# Editing a nanobody against an Hpt domain-containing protein

The target is an Hpt domain-containing protein from Planctomycetota.

Target sequence: MEKENFNINEALSRLDGDAGLLRELAGLFLENYPAQLEGIQSAVAQNDSKALENAAHNIKGSAGVICAKPVFEVAQRLEIMGKENNLTSVKEIYATLEKELGRLRSKLEAIIVENPL

Starting nanobody, numbered sequentially along its chain: QVQLVESGGGVVQAGGSLRLSCAASGSIFGLNIMAWYRQAPGNVRRLVAAISSLGRYTNYEDSVRGRFTISRDNAENTVSLQMNSLKPEDTAIYYCNVRYVIGGRIRRSDSWGQGTQVTVSS

Structure prediction before any mutation:
Amino acid sequence: MEKENFNINEALSRLDGDAGLLRELAGLFLENYPAQLEGIQSAVAQNDSKALENAAHNIKGSAGVICAKPVFEVAQRLEIMGKENNLTSVKEIYATLEKELGRLRSKLEAIIVENPL
Amino acid sequence: QVQLVESGGGVVQAGGSLRLSCAASGSIFGLNIMAWYRQAPGNVRRLVAAISSLGRYTNYEDSVRGRFTISRDNAENTVSLQMNSLKPEDTAIYYCNVRYVIGGRIRRSDSWGQGTQVTVSS
Repeated sequence: MEKENFNINEALSRLDGDAGLLRELAGLFLENYPAQLEGIQSAVAQNDSKALENAAHNIKGSAGVICAKPVFEVAQRLEIMGKENNLTSVKEIYATLEKELGRLRSKLEAIIVENPL
Repeated sequence: QVQLVESGGGVVQAGGSLRLSCAASGSIFGLNIMAWYRQAPGNVRRLVAAISSLGRYTNYEDSVRGRFTISRDNAENTVSLQMNSLKPEDTAIYYCNVRYVIGGRIRRSDSWGQGTQVTVSS
């Protein structure tokens, strides 16, 4: 039984019920996360712990703004791995991030289409 | 700090058009949302339109949807508002502002410019 990777009600609550702002932040996330993910992919491919920490920090921040907990948690894990210079299993954690981003993208796109405001 | 200067307002007849421009002086870094607000006499400042950093996503107040178009030019650090089919109720001072994503939070710039007056006569 899998639970939602994105809780729209929690995100709205943190934004004081401002659905317009949530839609704006969803759009901002969708347009920018591909470049953020490329940064992580490059850091993993180069085995570059400092680049990984910085790139993971960025997408963790973006996920936090919209309360996307699964993405936030995986990004935080990648950030810690970079900070500690311990990249054991980093490629597997990167693959998990890609999967969670795909699920998040679908939900955010639905928010934008179903609420075209 | 960024400074924002609005221009392009004026007096126009109902049904007319105006194009507002907002120039940002200083550096805008990172993820941001630029927006137009308006304030009619005796009322609070309200959001009119917003646009994402790369310009792919927009949001409009219901009363202006289909009539107003927001756009941005990142090379020139400007945001514009094309206003068509203007109505007397669009009369207001129009302001631009920027919201930043910092530390996992969204924050608005603290300062407002003087704005640009739009007056729509019937």

Every structure and every effect on binding described here is computed rather than measured.

## Round 1: S52W and L54V

What do S52W and L54V do in the binder's CDR2 loop?

Result: Predicted affinity is far lower, and the starting design stays. Binder Ser52 originally touches target Leu28 and hydrogen-bonds to target Glu31, as the Leu54 backbone also does. The variant cannot be placed reliably. Tryptophan may be too bulky here, though neither edit is tested alone.

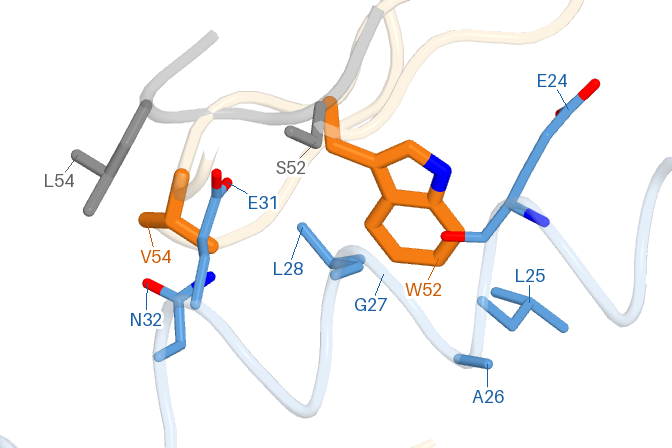
S52W and L54V overlaid on the earlier pose, with old side chains gray, new ones orange and target residues, including Leu28 and Glu31, blue. These views use one predicted model apiece and draw its polar contacts as dashes; the description keeps to bonds found in a majority of the models.

## Round 2: I33S and R99L

How does the binder fare with I33S in CDR1 and R99L in CDR3?

Result: The pair is predicted to boost binding, and both edits are kept. Leu99 gives up arginine's salt bridge to target Glu24 and rests against target Leu21, Glu24 and Leu25. Ser33 retains isoleucine's contacts and adds a hydrogen bond to Glu24 as the binder shifts. The edits may be complementary, one serving the target's leucines and the other its carboxylate.

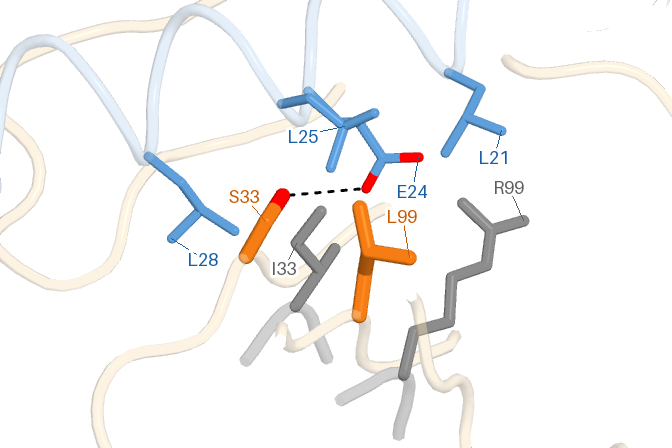
R99L and I33S beside target Leu21, Glu24, Leu25 and Leu28.

## Round 3: R56E and Y57H

What follows from R56E and Y57H in CDR2?

Result: They are predicted to diminish binding sharply and are dropped. In the best design so far, the Arg56 backbone hydrogen-bonds to target Glu31, while Tyr57 lies against target Gly27, Leu30, Glu31 and Ile112. No dependable complex emerges afterward. Histidine may cover that patch poorly, or the new glutamate may repel Glu31.

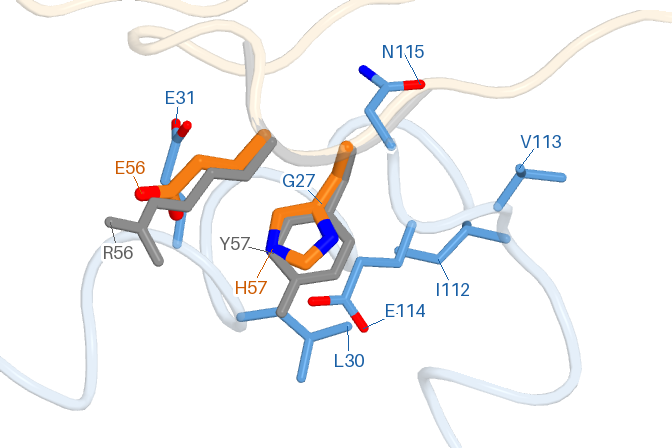
Y57H and R56E on the earlier pose, near target Gly27, Leu30, Glu31 and Ile112.

## Round 4: S52T

What does adding a methyl group through S52T do in CDR2?

Result: Predicted affinity is higher, and Thr52 is carried forward. Like serine, it touches target Gly27 and hydrogen-bonds to target Glu31, so its own contacts do not explain the gain. The methyl may adjust the fit elsewhere, since framework Tyr37 and Leu47 now press against target Glu24 and Arg23, respectively.

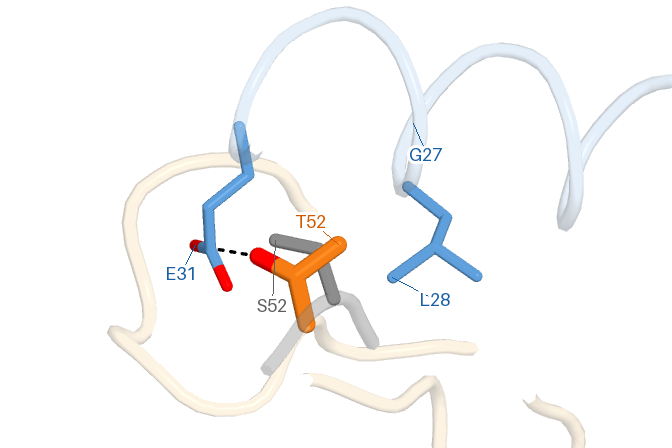
S52T with target Gly27, Leu28 and Glu31.

## Round 5: L99F and R108K

How does CDR3 respond to L99F and R108K?

Result: Modelled affinity falls steeply, so neither is kept. Binder Arg108 has a salt bridge to target Glu24 that lysine fails to maintain. Phe99 keeps leucine's partners and reaches target Leu28, but the binder shifts and its Tyr37 loses a hydrogen bond to Glu24. Either edit could be disturbing the bonds around that glutamate.

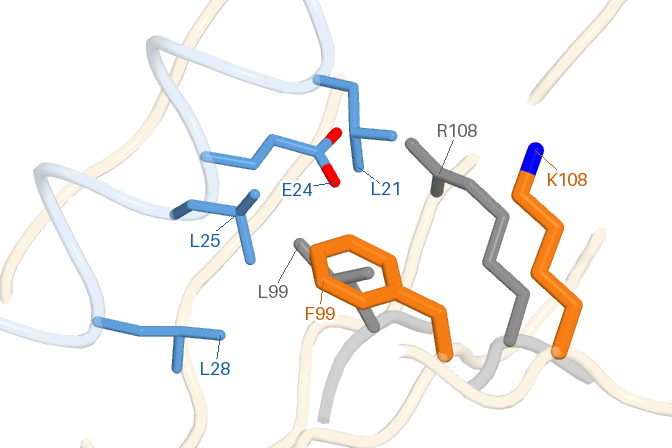
L99F and R108K near target Leu21, Glu24, Leu25 and Leu28.

## Round 6: S33T and A35L

What happens when S33T and A35L enlarge two CDR1 side chains?

Result: Predicted affinity is lower, and both are set aside. Thr33 lacks serine's hydrogen bond to target Glu24, and binder Tyr37 loses its bond too. Ala35 grazes Glu24, whereas Leu35 finds no lasting partner. Space around this glutamate appears limited.

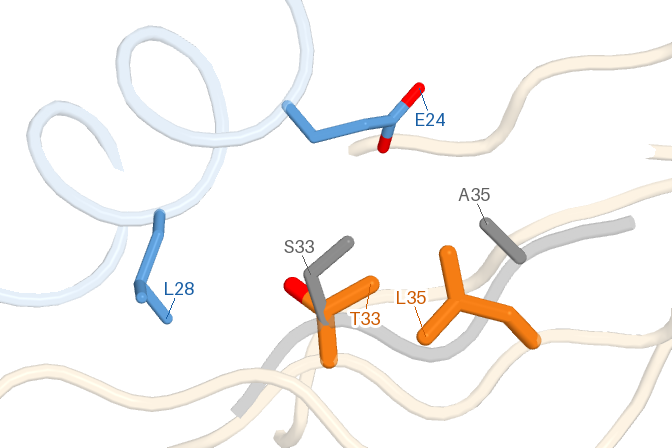
S33T and A35L beside target Glu24 and Leu28.

## Round 7: Y57F and L99P

What comes of pairing Y57F in CDR2 with L99P in CDR3?

Result: The pair is predicted to diminish binding greatly and is discarded. Both original residues cover partly hydrophobic target patches, and the variant has no convincing placement. Phenylalanine removes a hydroxyl, while proline constrains the backbone and may distort CDR3. Their effects cannot be separated.

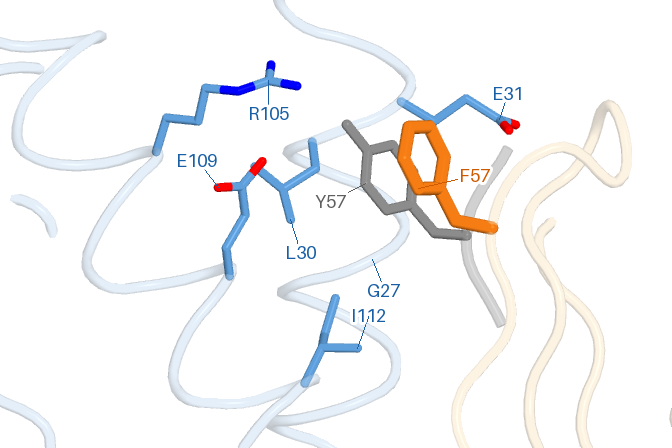
Y57F on the earlier pose, with target Gly27, Leu30, Glu31 and Ile112.

## Round 8: I106F

What does an aromatic ring from I106F do in CDR3?

Result: Predicted affinity is about the same, so Ile106 stays. Both side chains touch target Leu21 and Leu25, and phenylalanine exchanges target Val65 for Leu15. Elsewhere the binder gains contact with target Leu28 and loses some with Glu24, changes that may cancel.

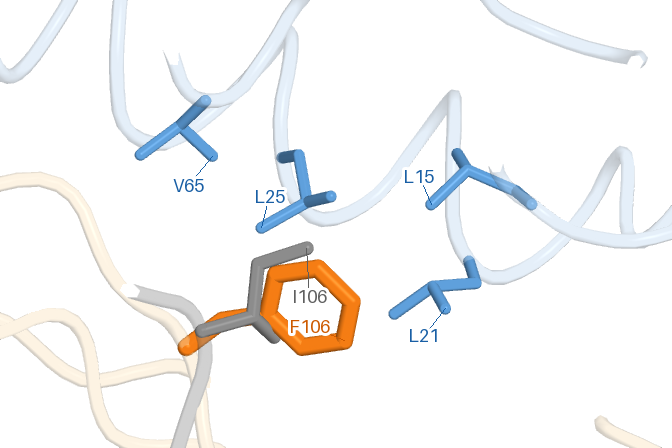
I106F among target Leu15, Leu21, Leu25 and Val65.

## Round 9: L31P and Y100W

How do L31P in CDR1 and Y100W in CDR3 affect the design?

Result: Together they are predicted to boost binding, and both join the best design so far. Like their predecessors, Pro31 meets target Asn32 and Trp100 only brushes target Leu28. Binder Tyr57 regains contact with target Gly27, but the contacts offer no clear explanation.

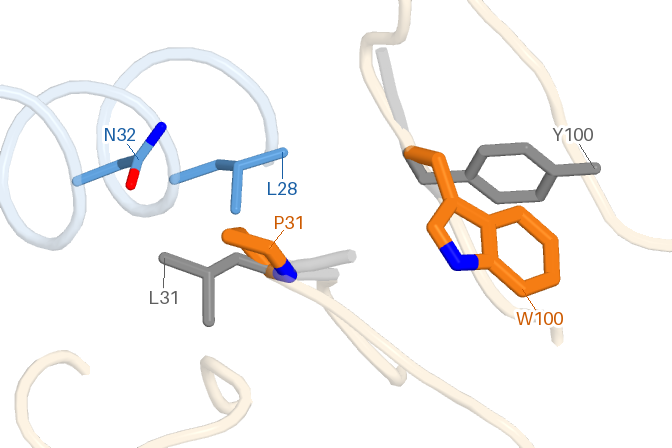
L31P and Y100W with target Leu28 and Asn32.

## Round 10: L99N

What happens when L99N puts a polar amide in CDR3?

Result: Predicted affinity is much lower, and Leu99 remains. Asn99 hydrogen-bonds to target Glu24 but abandons target Leu21 and Leu25, and binder Tyr37 lets go of Glu24. Because asparagine is not much smaller than leucine, this single edit suggests that hydrophobic packing matters more here than a hydrogen bond.

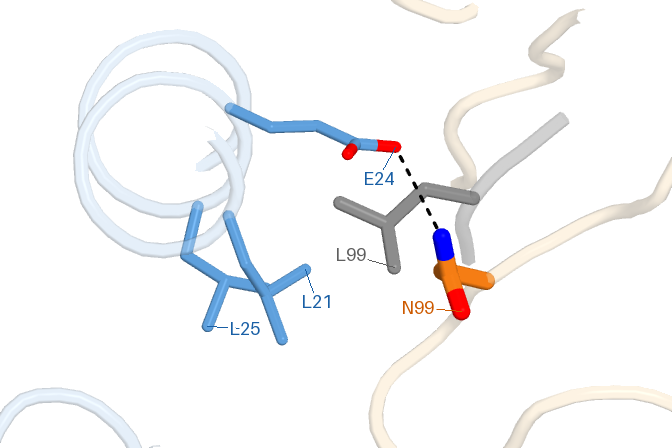
L99N beside target Leu21, Glu24 and Leu25.

## Round 11: L54R and R105Q

What is the effect of L54R in CDR2 with R105Q in CDR3?

Result: Computed affinity barely moves, and neither is adopted. Arg54 preserves leucine's backbone hydrogen bond to target Glu31 and adds a bond to that residue's backbone. Binder position 105 only skims target Val65, whether it holds arginine or glutamine.

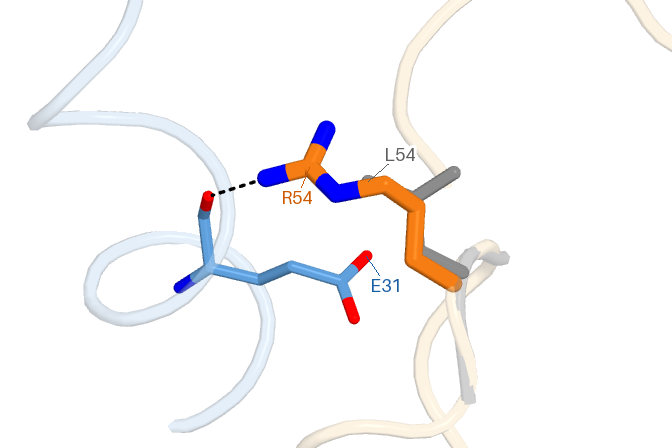
L54R next to target Glu31.

## Round 12: Y57L and N59Y

What if Y57L and N59Y move the tyrosine along CDR2?

Result: Predicted affinity drops greatly, and the edits are rejected. Beforehand, binder Tyr57 and Asn59 both lean on target Ile112, with Asn59 also meeting target Arg23. Afterward the binding mode is uncertain, suggesting that a ring at 59 either cannot replace the one at 57 or is itself disruptive.

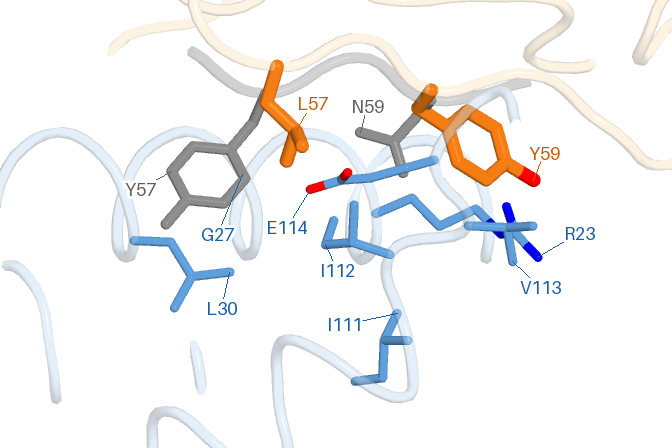
Y57L and N59Y on the earlier pose, near target Arg23, Gly27, Leu30 and Ile112.

## Round 13: T52S and L99F

How does T52S in CDR2 combine with L99F in CDR3?

Result: The combination is predicted to diminish binding severely and is not kept. Ser52 holds its bond to target Glu31 but loses target Gly27. Phe99 keeps leucine's partners, while binder Val101 loses target Val65. Undoing round 4 probably contributes, and the echo of round 5 suggests that phenylalanine is oversized.

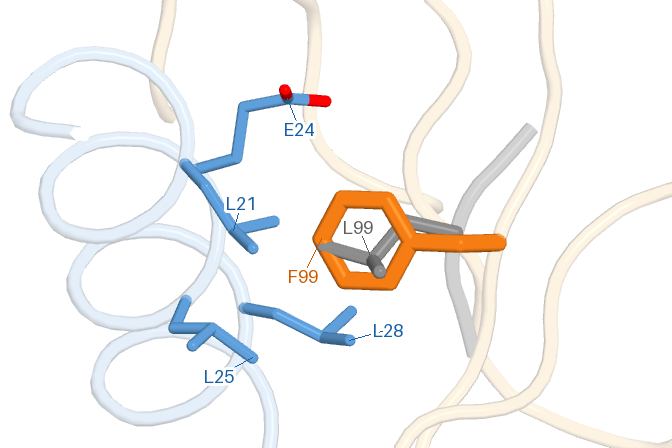
L99F with target Leu21, Glu24, Leu25 and Leu28.

## Round 14: F29S and L54R

What do F29S in CDR1 and L54R in CDR2 do together?

Result: Predicted binding is essentially unchanged, and the best design so far stands. Neither Phe29 nor Ser29 consistently reaches the target. Position 54 again bonds to target Glu31 through its backbone, which may explain why it accepts either leucine or arginine.

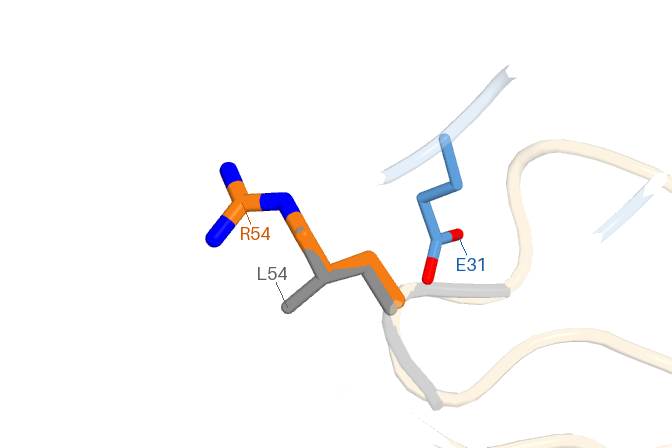
L54R alongside target Glu31.

## Round 15: A35L and N59W

How does the design respond to A35L in CDR1 and N59W in CDR2?

Result: Modelled affinity is far lower, so both are dropped. Leu35, like alanine, scarcely reaches target Glu24. Trp59 keeps target Arg23 but trades Ile112 for Gly20. Binder Tyr37 loses its bond to Glu24, as in round 6, which casts suspicion on Leu35 without isolating it.

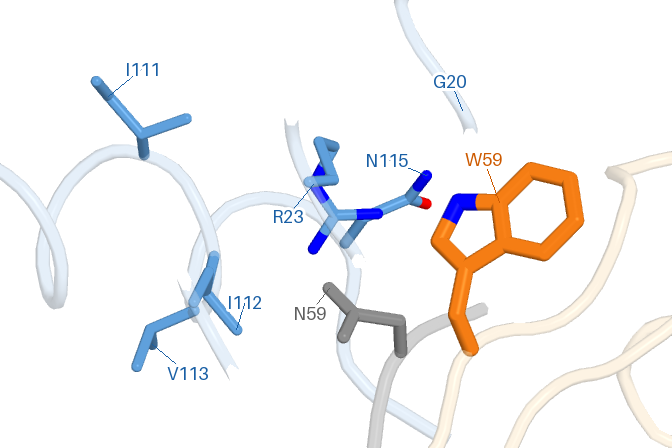
N59W near target Gly20, Arg23 and Ile112.

## Round 16: R56G

What happens when R56G removes a CDR2 side chain?

Result: Predicted affinity holds steady, and Arg56 is retained. Glycine makes the same backbone hydrogen bond to target Glu31, so the arginine side chain seems dispensable. Its absence alone is therefore unlikely to explain round 3.

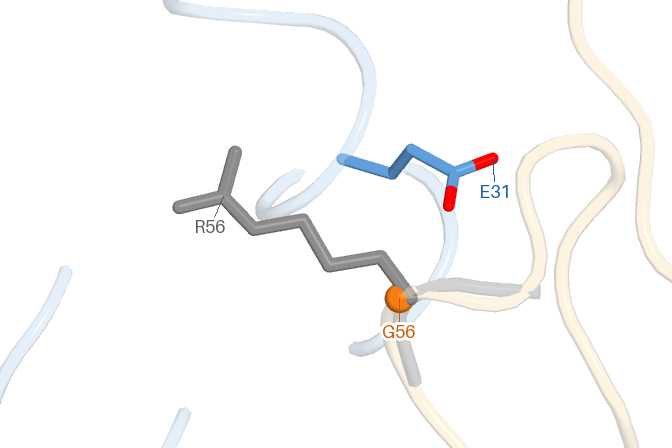
R56G beside target Glu31.

## Round 17: R108S

What does a small, neutral side chain from R108S do in CDR3?

Result: The edit is predicted to diminish binding, so Arg108 stays. The salt bridge to target Glu24 disappears, serine makes no stable contact, and binder Ile106 slips off target Leu21. The charge pairing appears to be useful.

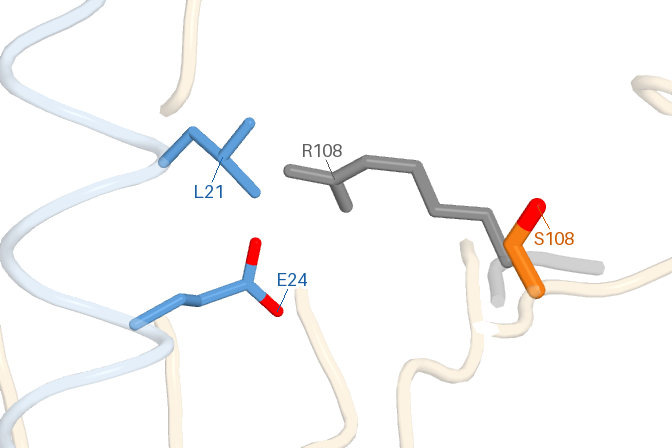
R108S with target Leu21 and Glu24.

## Round 18: S33I and Y57G

What follows from S33I in CDR1 and Y57G in CDR2?

Result: Predicted affinity is much lower, and neither edit is carried forward. Isoleucine lacks the hydroxyl that bonds to target Glu24, and glycine lacks the ring that covers target Leu30 and Ile112. Either loss could explain why the variant has no trustworthy position on the target.

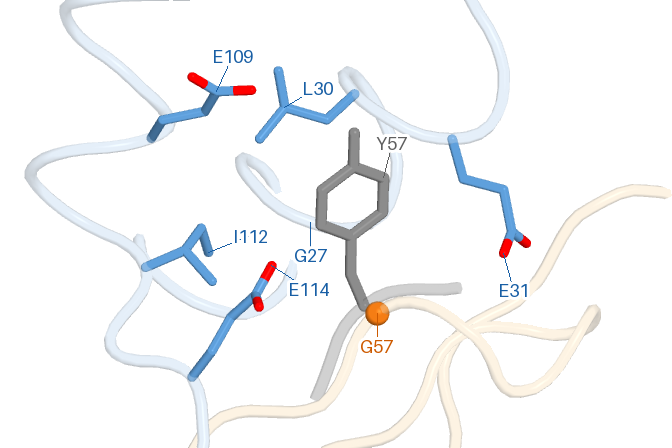
Y57G on the earlier pose, beside target Gly27, Leu30, Glu31 and Ile112.

## Round 19: R56Y and Y57V

What if R56Y and Y57V place the CDR2 tyrosine one position earlier?

Result: The pair is predicted to diminish binding strongly and is discarded. Tyr56 keeps only the backbone bond to target Glu31. Val57 merely grazes target Gly27, losing Leu30, Glu31 and Ile112, and the binder shifts. Since position 56 tolerates glycine, losing the ring at 57 is the likelier cause.

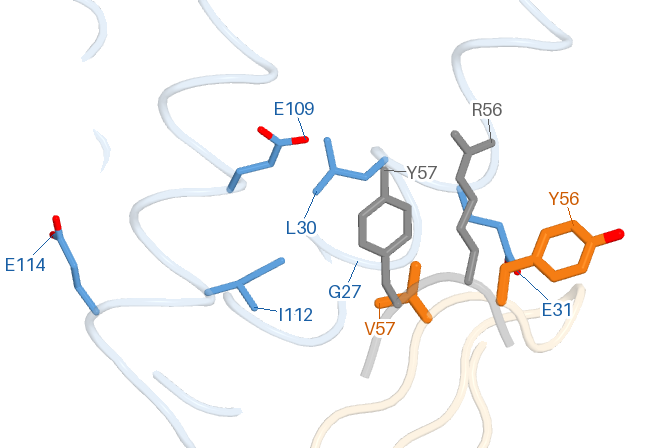
Y57V and R56Y near target Gly27, Leu30, Glu31 and Ile112.

## What this target wants from a binder

The best design overall carries L31P, I33S, S52T, R99L and Y100W. Its interface is modelled with confidence, and its predicted affinity is far higher than that of the starting design.

Final sequence: QVQLVESGGGVVQAGGSLRLSCAASGSIFGPNSMAWYRQAPGNVRRLVAAITSLGRYTNYEDSVRGRFTISRDNAENTVSLQMNSLKPEDTAIYYCNVLWVIGGRIRRSDSWGQGTQVTVSS

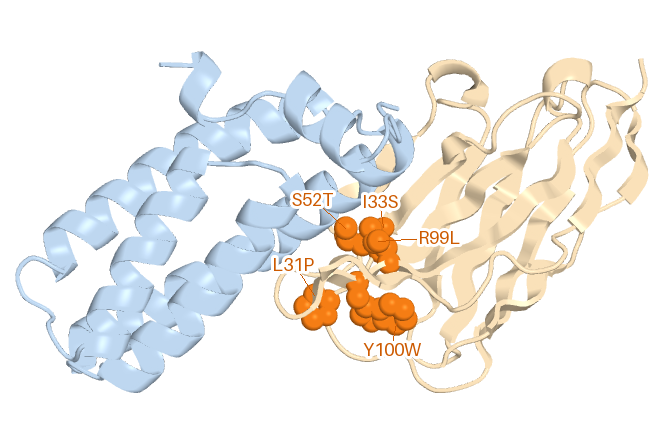
The whole final complex, with the target pale blue, the binder pale orange and side chains that differ from the start as orange spheres.

The predictions favor surrounding target Glu24 with hydrogen bonds from binder Ser33 and Tyr37 and a salt bridge from Arg108. Beside it, target Leu21 and Leu25 suit a medium-sized aliphatic leucine at binder position 99, supported by isoleucine or phenylalanine at 106.

At target Glu31, they favor a small hydroxyl side chain at binder position 52, preferably threonine, together with CDR2 backbone hydrogen bonds. Positions 54 and 56 allow some variation. Binder Tyr57, lying over target Gly27, Leu30 and Ile112, is best preserved: every replacement comes with much lower predicted affinity, although always alongside a second edit. Pro31 and Trp100 are favored as a pair, for unclear reasons.

The predictions argue against asparagine at 99 and serine at 108. Less certainly, because the evidence comes from paired edits, they also disfavor phenylalanine or proline at 99 and extra bulk at 33, 35, 52 or 59.